# Two helices against L-rhamnose mutarotase

Our target was L-rhamnose mutarotase from Actinomycetes, an enzyme that interconverts the two ring forms of the sugar L-rhamnose. The sequence may be a single domain of it.

Target sequence: MTTFPTTPVPIPANQHRSRRFGQVIGVHPEHRQEYLRLHAAVWPEVEAALTRANVRNYTIFIHDDLLFAYFEYVGDDLEADLASIAADPTTQRWWTHTDPCQRRLTDGPGGPWTEMTEVWHLD

Against it we set a minibinder of 63 residues.

Starting design: MIEKLERKIRFNLAMINYYANLFLSAASKGGPEDEYSAEDFRINLDYYIDRLEAAIEALEAAR

In silico complex, binder last:
């Protein structure tokens, strides 16, 4: 099987640096349905906080007991935008419902979700 | 650089507070499923503590 070589693409001076994020986490089998129920009707203030923080195309896929998140960031100050999300009380309450459903894939160091490396992209 | 480090500090402080409270709530319930969640919340808490320490050290070096 032939893989395409990665070709350097000139980056415009105003293009944002890291724009696409892929993450994976587990879901507890006994909480799988609760997780799906929550995401069938995400609270509007949580959605608004993400939009204000320049998060776009936030998508969560599920297969078996794995959750795969993809999102894009279109802002200029990721640290400020992450801080604003973390400071939002409604978002924190939302997390108190989702976090117990989620299961780390490893006991090792690292954040709640496992970060995935982007290996290929096509515009 | 200094402003971005200050924002990292604020972000990690918020996450530390969040996971510390979540850990305490899970640990006080005592059930097997709560024990699994408490372990994950403890690991998450430690992650943000480590990141806070690194951000403070970087800020001190940059001043």
């Amino acid at each position: 099987m032939t893989t395409f070589p990665t070709t350097p693409v000139p980056i415009p001076a105003n293009q944002h640096r890291s724009r696409r994020f892929g993450q994976v986490i587990g879901v507890h089998p006994e909480h799988r349905q609760e997780y799906l129920r929550l995401h069938a009707a995400v609270w509007p203030e949580v959605e608004a906080a993400l939009t204000r923080a320049n998060v776009r195309n936030y998508t969560i896929f599920i297969h078996d007991d794995l959750l795969f998140a993809y999102f894009e960031y279109v802002g200029d100050d990721l640290e400020a935008d992450l801080a604003s999300i973390a400071a939002d009380p409604t978002t924190q309450r939302w997390w108190t419902h989702t976090d117990p459903c989620q299961r780390r894939l490893t006991d090792g160091p690292g954040g709640p979700w496992t970060e995935m490396t982007e290996v290929w992209h096509l515009d | 650089m200094i402003e971005k480090l200050e924002r990292k500090i604020r972000f990690n402080l918020a996450m530390i507070n969040y996971y510390a409270n979540l850990f305490l709530s899970a640990a006080s319930k005592g059930g097997p499923e709560d024990e699994y969640s408490a372990e994950d919340f403890r690991i998450n808490l430690d992650y943000y503590i480590d990141r806070l320490e690194a951000a403070i050290e970087a800020l001190e070096a940059a001043r």

Every effect I report rests on how a structure prediction model scored the interface; structures and outcomes alike were computed, not measured.

The starting design laid two helices on the target. On helix 1, Lys4 and Arg7 formed salt bridges with target Asp77, Phe11 sat on target Leu82, Ala83 and Ala86, and Tyr18 and Tyr19 hydrogen-bonded to target Asp99. On helix 2, Asp40 and Asn44 hydrogen-bonded to target Arg104, while Phe41, Ile43, Tyr47 and Tyr48 covered nearby loops. This was our first working design, and each set of substitutions was judged against the working design of the moment.

## 1. Met15→Ile + Tyr47→Ile + Tyr48→Phe

The first design changed three contact residues. Met15, on helix 1, lay against target Trp95. On helix 2, Tyr47 covered target Gly110 and Gly111, and Tyr48 rested on target Pro112.

With all three substitutions engineered in, the target was predicted to find the binder a far looser partner, so the starting design remained the working design. The model gave no dependable placement, so no new contacts could be read. One possible reason is the loss of aromatic surface at Tyr47, but the three changes were never separated.

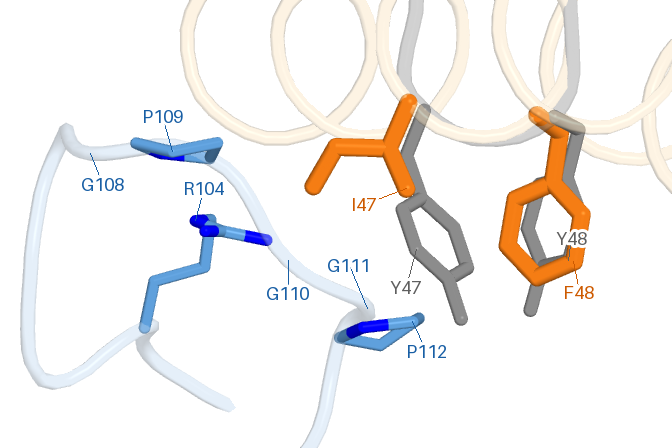
Close-up of Tyr47→Ile and Tyr48→Phe near target Arg104 and Gly108 to Pro112, with the old side chains gray, the new ones orange and the target's residues blue. Each close-up shows one of several predicted models, with close polar atoms joined by dashes; some don't hold up in repeat predictions, and the text doesn't count them.

## 2. Lys4→Glu + Leu22→Ile + Asn44→Gly

Next came both ends of helix 1 and the middle of helix 2. Lys4 formed its salt bridge with target Asp77, Leu22 touched target Thr96 and Asp99, and Asn44 hydrogen-bonded to target Arg104 while resting on Pro112.

This variant was predicted to show far weaker binding than the working design, which stayed in place. Again the model did not settle on a trustworthy pose. Glu4 would have put a negative charge where a positive one had faced Asp77, a likely contributor, though not an isolated one.

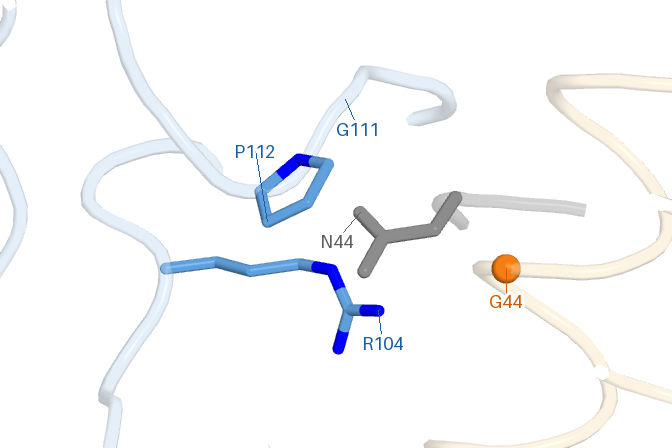
Close-up of Asn44→Gly beside target Arg104, Gly111 and Pro112.

## 3. Arg7→Ile + Tyr19→Phe + Ile43→Asp

Arg7, on helix 1, paired with target Asp77 and also covered Glu79 and Ala80. Tyr19, further along, hydrogen-bonded to target Asp99 and touched Pro112. Ile43, on helix 2, lay against target Arg104 and Asp107.

The binder's predicted affinity, with the working design as reference, decreased sharply. We kept the working design. No reliable new contacts emerged. Asp43 would have sat near target Asp107, so repulsion between like charges may have played a part.

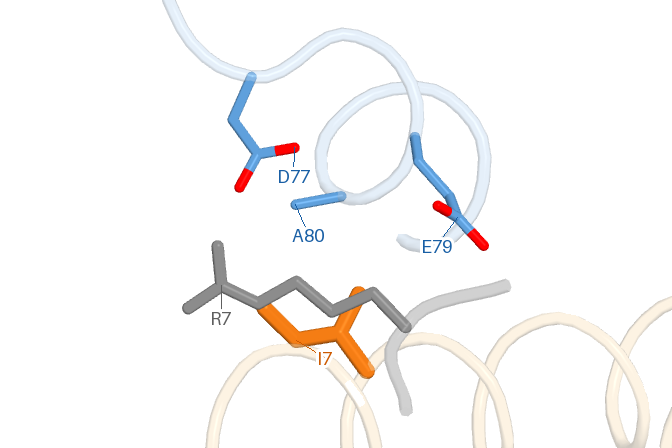
Close-up of Arg7→Ile beside target Asp77, Glu79 and Ala80.

## 4. Arg7→Tyr + Tyr18→Asn + Glu39→Asn

Arg7 came up again, with its salt bridge to target Asp77. Tyr18, on helix 1, hydrogen-bonded to target Asp99 and to the backbone of Trp95, and packed against both. Glu39, on helix 2, had no lasting target contact.

When these substitutions entered the working design, predicted binding was left essentially unchanged, and they were not carried forward. Tyr7 reached target Glu79, Ala80 and Ala83, whereas Asn18 kept only slight contact with Gln92, Trp95 and Asp99. Asn39 brushed target Asp107, and Met15 also gained Ala86. The new aromatic contacts at position 7 may have offset the losses at 18, but the trio cannot prove it.

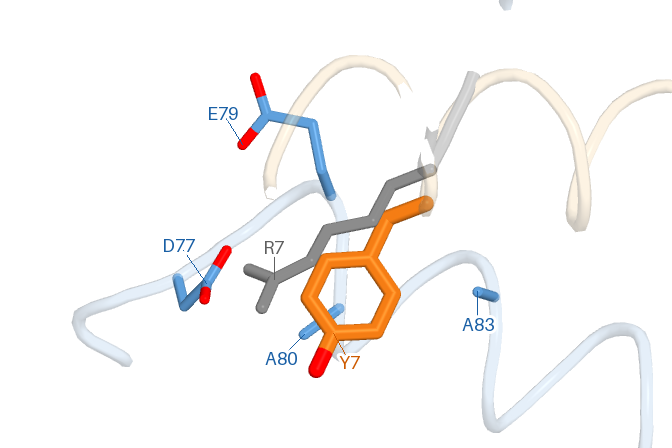
Close-up of Arg7→Tyr beside target Asp77, Glu79, Ala80 and Ala83.

## 5. Met15→Trp + Tyr18→Arg + Asn44→Gln

Here Met15 still lay on target Trp95, Tyr18 still held Asp99 and the Trp95 backbone, and Asn44 still hydrogen-bonded to target Arg104 beside Pro112.

With these substitutions, the binder appeared, by prediction, to bind the target much less tightly. The working design did not change. The model offered no confident arrangement, so the contacts leave the result unexplained. Size is one candidate: Trp15 and Arg18 are both bulky, and they sit close together on the same helix.

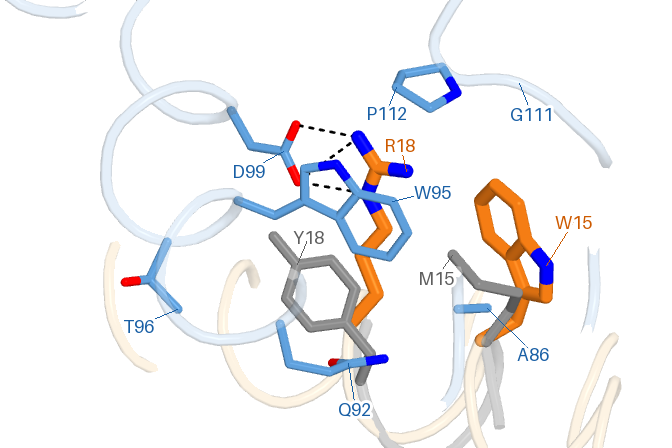
Close-up of Tyr18→Arg and Met15→Trp near target Ala86, Gln92, Trp95, Thr96, Asp99, Gly111 and Pro112.

## 6. Phe11→Tyr + Ala14→Ile + Asp40→Gln

Phe11 covered target Leu82, Ala83 and Ala86, and Ala14, about one helical turn along, touched Ala86. On helix 2, Asp40 hydrogen-bonded to the backbone of target Arg104, but its negative charge lay near that of target Asp107.

Following this trio, the complex was predicted to show improved binding, and it became the working design. Tyr11 kept all three of Phe11's contacts, Ile14 added target Ala87, and Gln40 kept the Arg104 hydrogen bond. Glu33 gained a hydrogen bond to target His31, while Phe41 lost Pro100. Neutral Gln40 probably eased the repulsion from Asp107, though the credit belongs to the group.

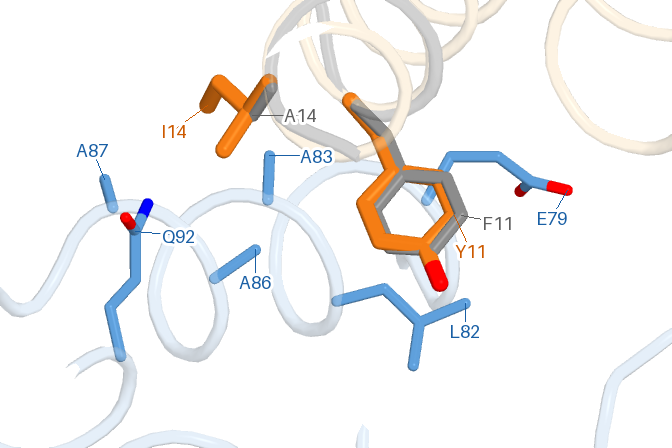
Close-up of Phe11→Tyr and Ala14→Ile near target Glu79, Leu82, Ala83, Ala86, Ala87 and Gln92.

## 7. Lys8→Asp + Tyr11→His + Leu22→Met

In the new working design, Lys8 lay against target Glu79, Tyr11 covered Leu82, Ala83 and Ala86, and Leu22 touched Asp99.

If these substitutions were engineered in, the model expected the target to find the binder an essentially unchanged partner. None was adopted. Asp8 made only slight contact with Glu79, His11 kept Leu82 and Ala83 but gave up Ala86, and Met22 moved to Thr96. Tyr18 also lost its packing on Asp99. Histidine's ring, smaller than tyrosine's, may explain the missing Ala86 contact.

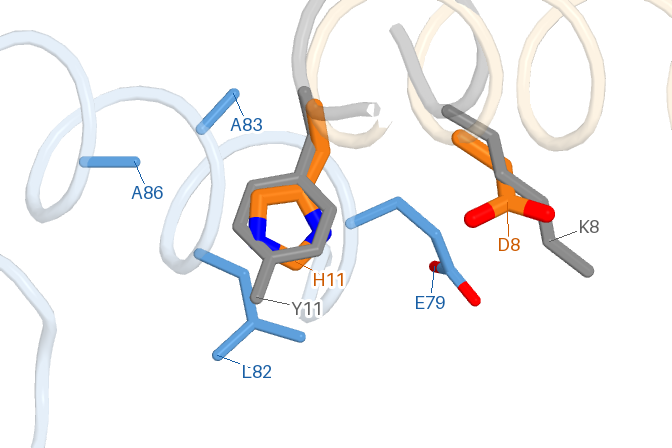
Close-up of Tyr11→His and Lys8→Asp beside target Glu79, Leu82, Ala83 and Ala86.

## 8. Lys4→His + Ile14→Met + Tyr48→His

By now Lys4 made only slight contact with target Glu79. Ile14 covered target Ala86 and Ala87, and Tyr48 rested on Pro112.

This variant was predicted to show far weaker binding than the working design, which we retained. No pose was reliable enough to give new contacts. Replacing Tyr48 with the smaller, more polar histidine may have cost nonpolar contact with Pro112, but the contacts themselves cannot confirm that.

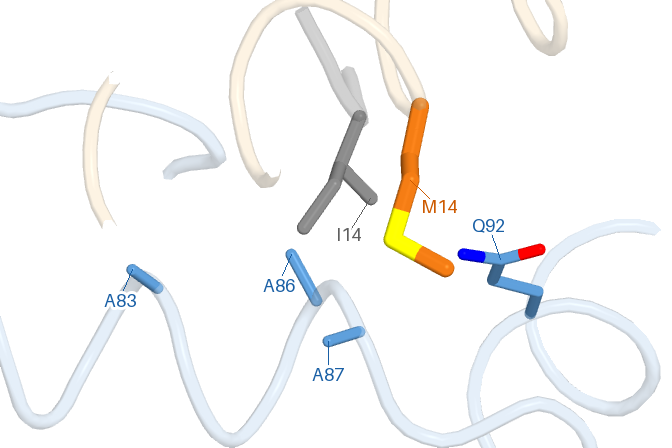
Close-up of Ile14→Met beside target Ala83, Ala86, Ala87 and Gln92.

## 9. Tyr19→Lys + Gln40→Trp + Phe41→Leu

Tyr19 hydrogen-bonded to target Asp99 and touched Pro112. Gln40 held the backbone of target Arg104, and its neighbor Phe41 packed on Asp99.

Predicted affinity, measured against the working design, dropped by a large margin, so nothing was carried forward. Lys19 did form a salt bridge with Asp99, but Trp40 and Leu41 had no steady target contact and the whole pose shifted. Asn44 lost its bond to Arg104, and Ile43 lost Asp107. Tryptophan was probably too large to take over glutamine's place, so one new salt bridge could not make up the difference.

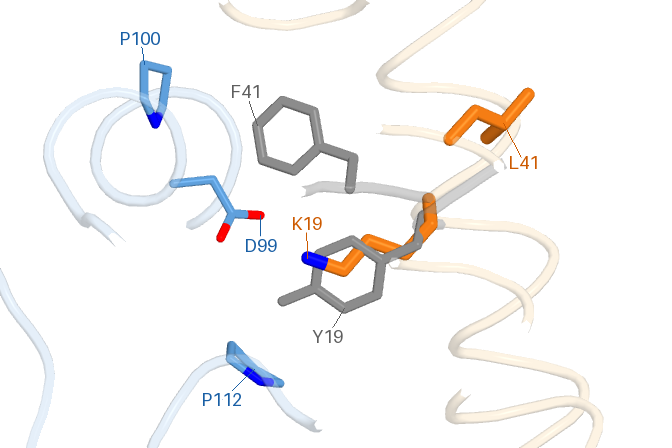
Close-up of Tyr19→Lys and Phe41→Leu beside target Asp99, Pro100 and Pro112.

## 10. Lys4→Ala + Glu33→Asp + Tyr48→Trp

Lys4 still touched target Glu79 only slightly. Glu33, early in helix 2, hydrogen-bonded to target His31 despite the like charge of nearby target Glu30. Tyr48 rested on Pro112.

When this trio was introduced, binding was predicted to be severely weakened, and the working design stood. Ala4 and Trp48 had no lasting contact, and Asp33 lost the His31 bond but kept the unfavorable charge. Lys8 gained a salt bridge with Glu79, yet Arg7 lost Glu79 and Ala80. Asp33's shorter side chain may have been unable to reach His31.

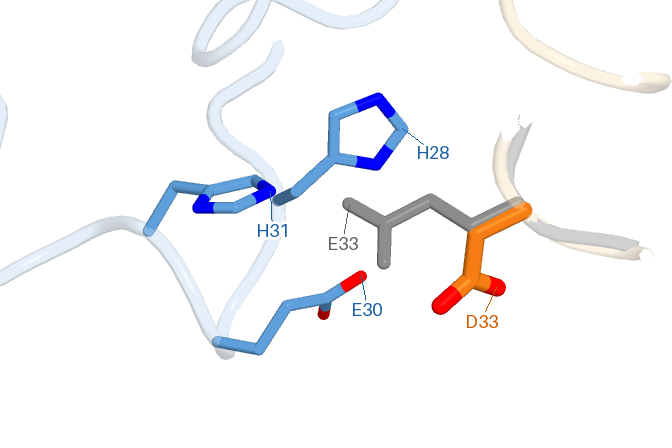
Close-up of Glu33→Asp beside target His28, Glu30 and His31.

## 11. Arg7→Ser + Leu22→Met + Glu39→Arg

Arg7 still paired with target Asp77 and covered Glu79 and Ala80. Leu22 packed on target Asp99, and Glu39 had no steady partner.

With these substitutions, the binder appeared, again by prediction, to bind the target more tightly, and this became the working design. Ser7 gave up Asp77 but kept Glu79 and Ala80. Met22 reached Thr96 and Pro100, Arg39 still made no lasting contact, and Tyr18 lost its packing on Asp99. Methionine's long, nonpolar side chain suits Pro100, which may have helped, though the three effects were not separated.

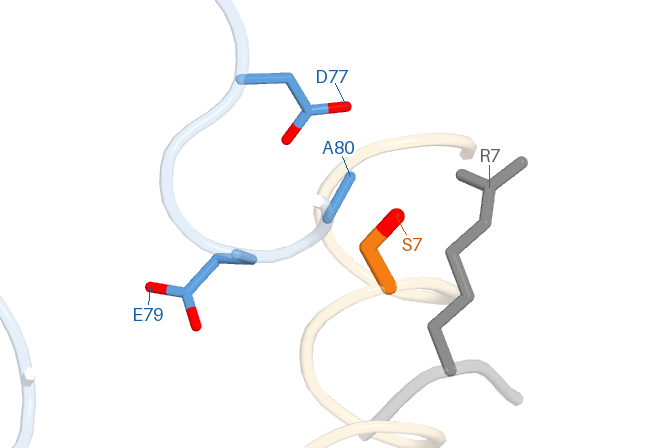
Close-up of Arg7→Ser beside target Asp77, Glu79 and Ala80.

## 12. Glu3→Lys + Asn12→Arg + Phe23→His

This design turned to three helix 1 residues, none of which had steady target contact.

Following the substitutions, the complex was predicted to show unchanged binding, and the working design was kept. Lys3 and His23 still touched nothing lasting, and Arg12 only grazed target Glu79. Elsewhere, Phe41 gained target Pro100 while Tyr48 lost Pro112. The likely reason is simply that these positions lay outside the main contact surface.

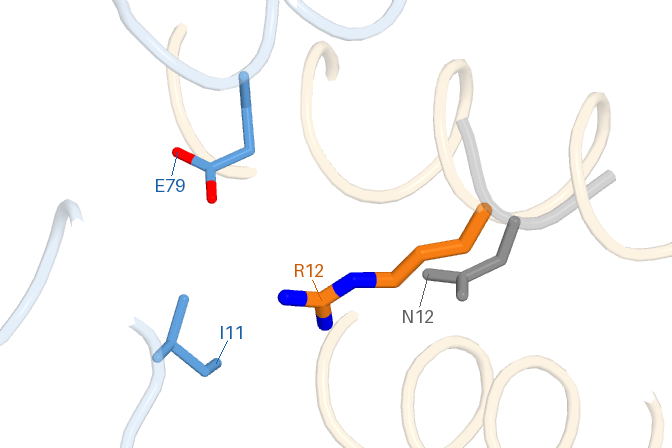
Close-up of Asn12→Arg beside target Ile11 and Glu79.

## 13. Tyr11→Glu + Glu33→Gln + Arg39→Glu

Tyr11 covered target Leu82, Ala83 and Ala86. Glu33 sat near the like charge of target Glu30, and Arg39 had no steady contact.

With these changes engineered in, the target was predicted to find the binder a looser partner, and the working design was retained. Glu11 kept Leu82 and Ala83 but lost Ala86, and neither Gln33 nor Glu39 made a lasting contact. Lys4 gained Glu79 and Met15 gained Ala86, while Tyr48 lost Pro112. A charged side chain suits that nonpolar patch poorly, which is the plainest inference.

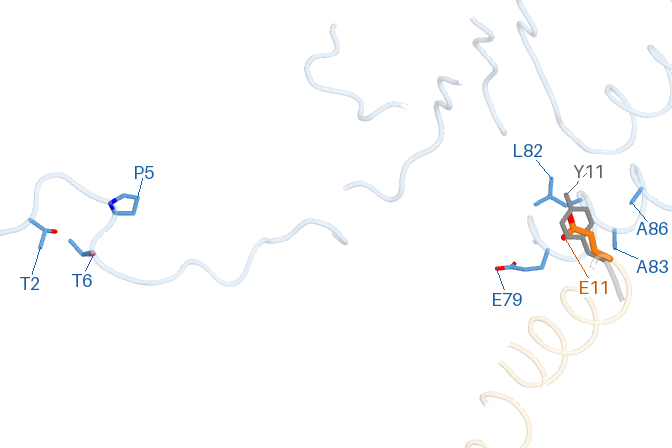
Close-up of Tyr11→Glu near target Thr2, Pro5, Thr6, Glu79, Leu82, Ala83 and Ala86.

## 14. Ile9→Val + Asn12→Arg + Ser37→Asn

Ile9 and Asn12 on helix 1, and Ser37 on helix 2, all lacked steady target contact.

This variant was predicted to bind on par with the working design, which we left alone. Val9 still touched nothing lasting, Arg12 again only brushed target Glu79, and Asn37 made slight contact with Pro100. Ile14 gained Ala83 and Phe41 gained Pro100, but Tyr48 lost Pro112. Peripheral positions probably had little to offer here.

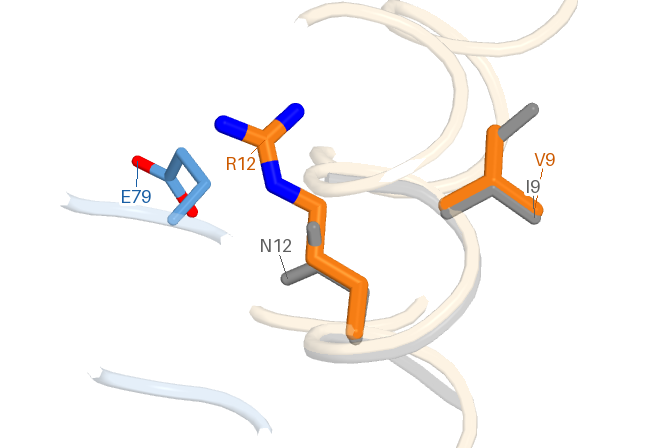
Close-up of Asn12→Arg and Ile9→Val beside target Glu79.

## 15. Tyr18→Val + Met22→Phe + Arg51→Tyr

Tyr18 packed on target Gln92 and Trp95 and hydrogen-bonded to Asp99 and the Trp95 backbone. Met22 covered target Thr96 and Pro100. Arg51, late in helix 2, had no steady contact.

Predicted affinity, relative to the working design, decreased greatly, and the trio was set aside. Val18 kept Gln92 and Trp95 but lost both hydrogen bonds. Phe22 moved to Gln92, Trp95 and Thr96, and Tyr51 found Pro109 and Gly110. The pose shifted, costing Tyr11 its Ala86 contact. Valine cannot make side-chain hydrogen bonds, which probably contributed.

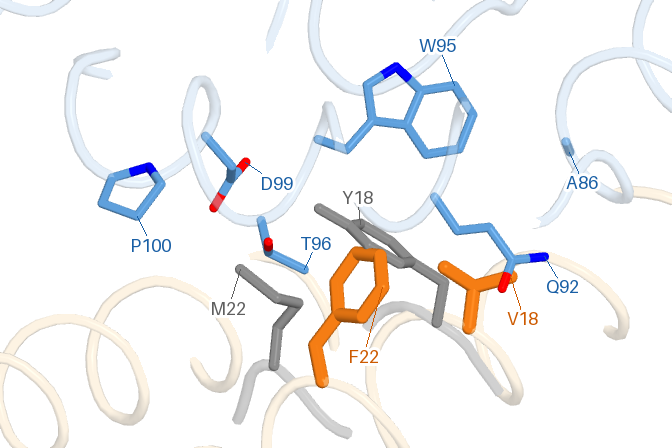
Close-up of Tyr18→Val and Met22→Phe near target Ala86, Gln92, Trp95, Thr96, Asp99 and Pro100.

## 16. Ser7→Ala + Tyr11→Phe + Ile43→Leu

Ser7 touched target Glu79 and Ala80, Tyr11 covered Leu82, Ala83 and Ala86, and Ile43 lay against Arg104 and Asp107.

When these substitutions were introduced, predicted binding was left essentially unchanged, so the working design stayed. Ala7, Phe11 and Leu43 each kept exactly the contacts of the residue replaced. These were close swaps in size, and neither hydroxyl removed had a recorded hydrogen bond to the target.

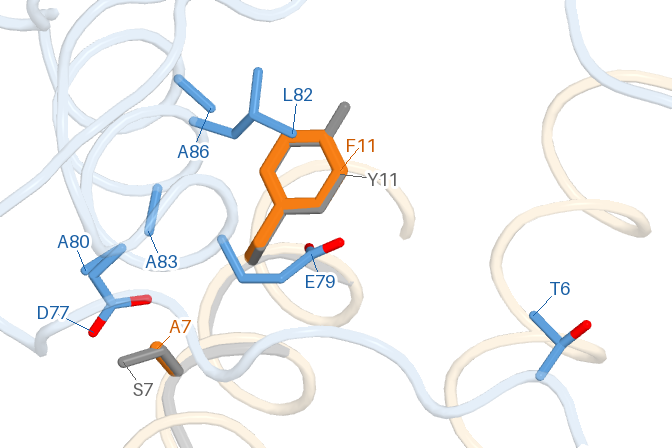
Close-up of Tyr11→Phe and Ser7→Ala near target Thr6, Asp77, Glu79, Ala80, Leu82, Ala83 and Ala86.

## 17. Tyr18→Phe + Phe41→Leu + Asn44→Gln

Tyr18 held target Asp99 and the Trp95 backbone by hydrogen bonds. Phe41 packed on Asp99, and Asn44 bonded to target Arg104 beside Pro112.

With these substitutions, the binder appeared in the prediction to bind the target much less tightly, and the working design was unchanged. Phe18 packed on Trp95 and Thr96 without either hydrogen bond, and Leu41 barely reached Asp99. Gln44 exchanged its Arg104 bond for one to the Gly110 backbone, while Tyr19 lost its packing on Asp99 and Pro112. Losing tyrosine's hydroxyl probably mattered, though not necessarily alone.

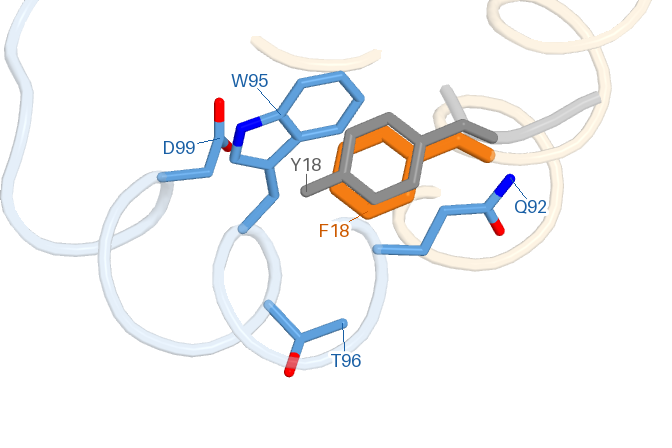
Close-up of Tyr18→Phe beside target Gln92, Trp95, Thr96 and Asp99.

## The final design

The best design overall was design 11. It carried Arg7→Ser, Phe11→Tyr, Ala14→Ile, Leu22→Met, Glu39→Arg and Asp40→Gln, and was predicted to bind better than the start.

Final design: MIEKLESKIRYNLIMINYYANMFLSAASKGGPEDEYSARQFRINLDYYIDRLEAAIEALEAAR

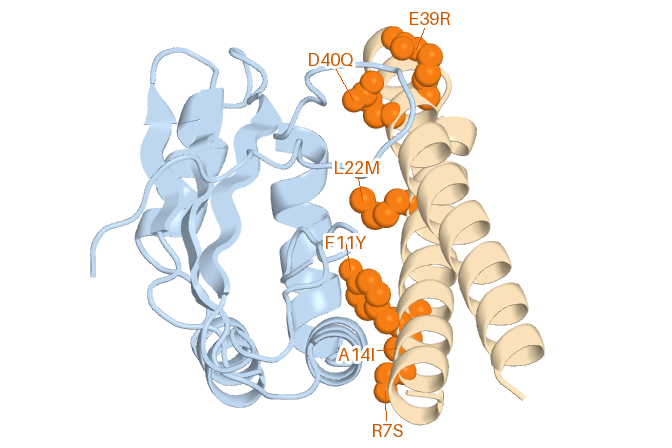
The whole final complex, with the target pale blue, the binder pale orange and the side chains that differ from the start shown as orange spheres.

## What this target wants from a binder

On helix 1, the predictions favored an aromatic residue at position 11 against target Leu82, Ala83 and Ala86. Tyrosine and phenylalanine looked interchangeable and histidine was tolerated in company, but the design with glutamate lost ground. Isoleucine at 14 suited the neighboring alanines. Position 7 did not need its salt bridge: serine and alanine both served.

Tyrosine at 18 and 19 offered aromatic surface plus hydrogen bonds around target Trp95 and Asp99. Most designs that changed them fell sharply in the predictions, although one with Asn18 held level. At 22, methionine was favored, while the designs with isoleucine or phenylalanine fared badly.

On helix 2, the predictions favored neutral glutamine at 40, asparagine at 44 for target Arg104, a nonpolar isoleucine or leucine at 43, and the aromatics Phe41, Tyr47 and Tyr48 over the loops. Every design that altered 41, 44, 47 or 48 dropped far, but always with other changes alongside, so those lessons remain provisional.

The things to avoid, as far as the predictions go, were acidic side chains near target Asp77, Asp107 or the Leu82 patch, and tryptophan at 40 or 48. Changes at positions without steady contact, such as 3, 9, 12 and 23, promised little.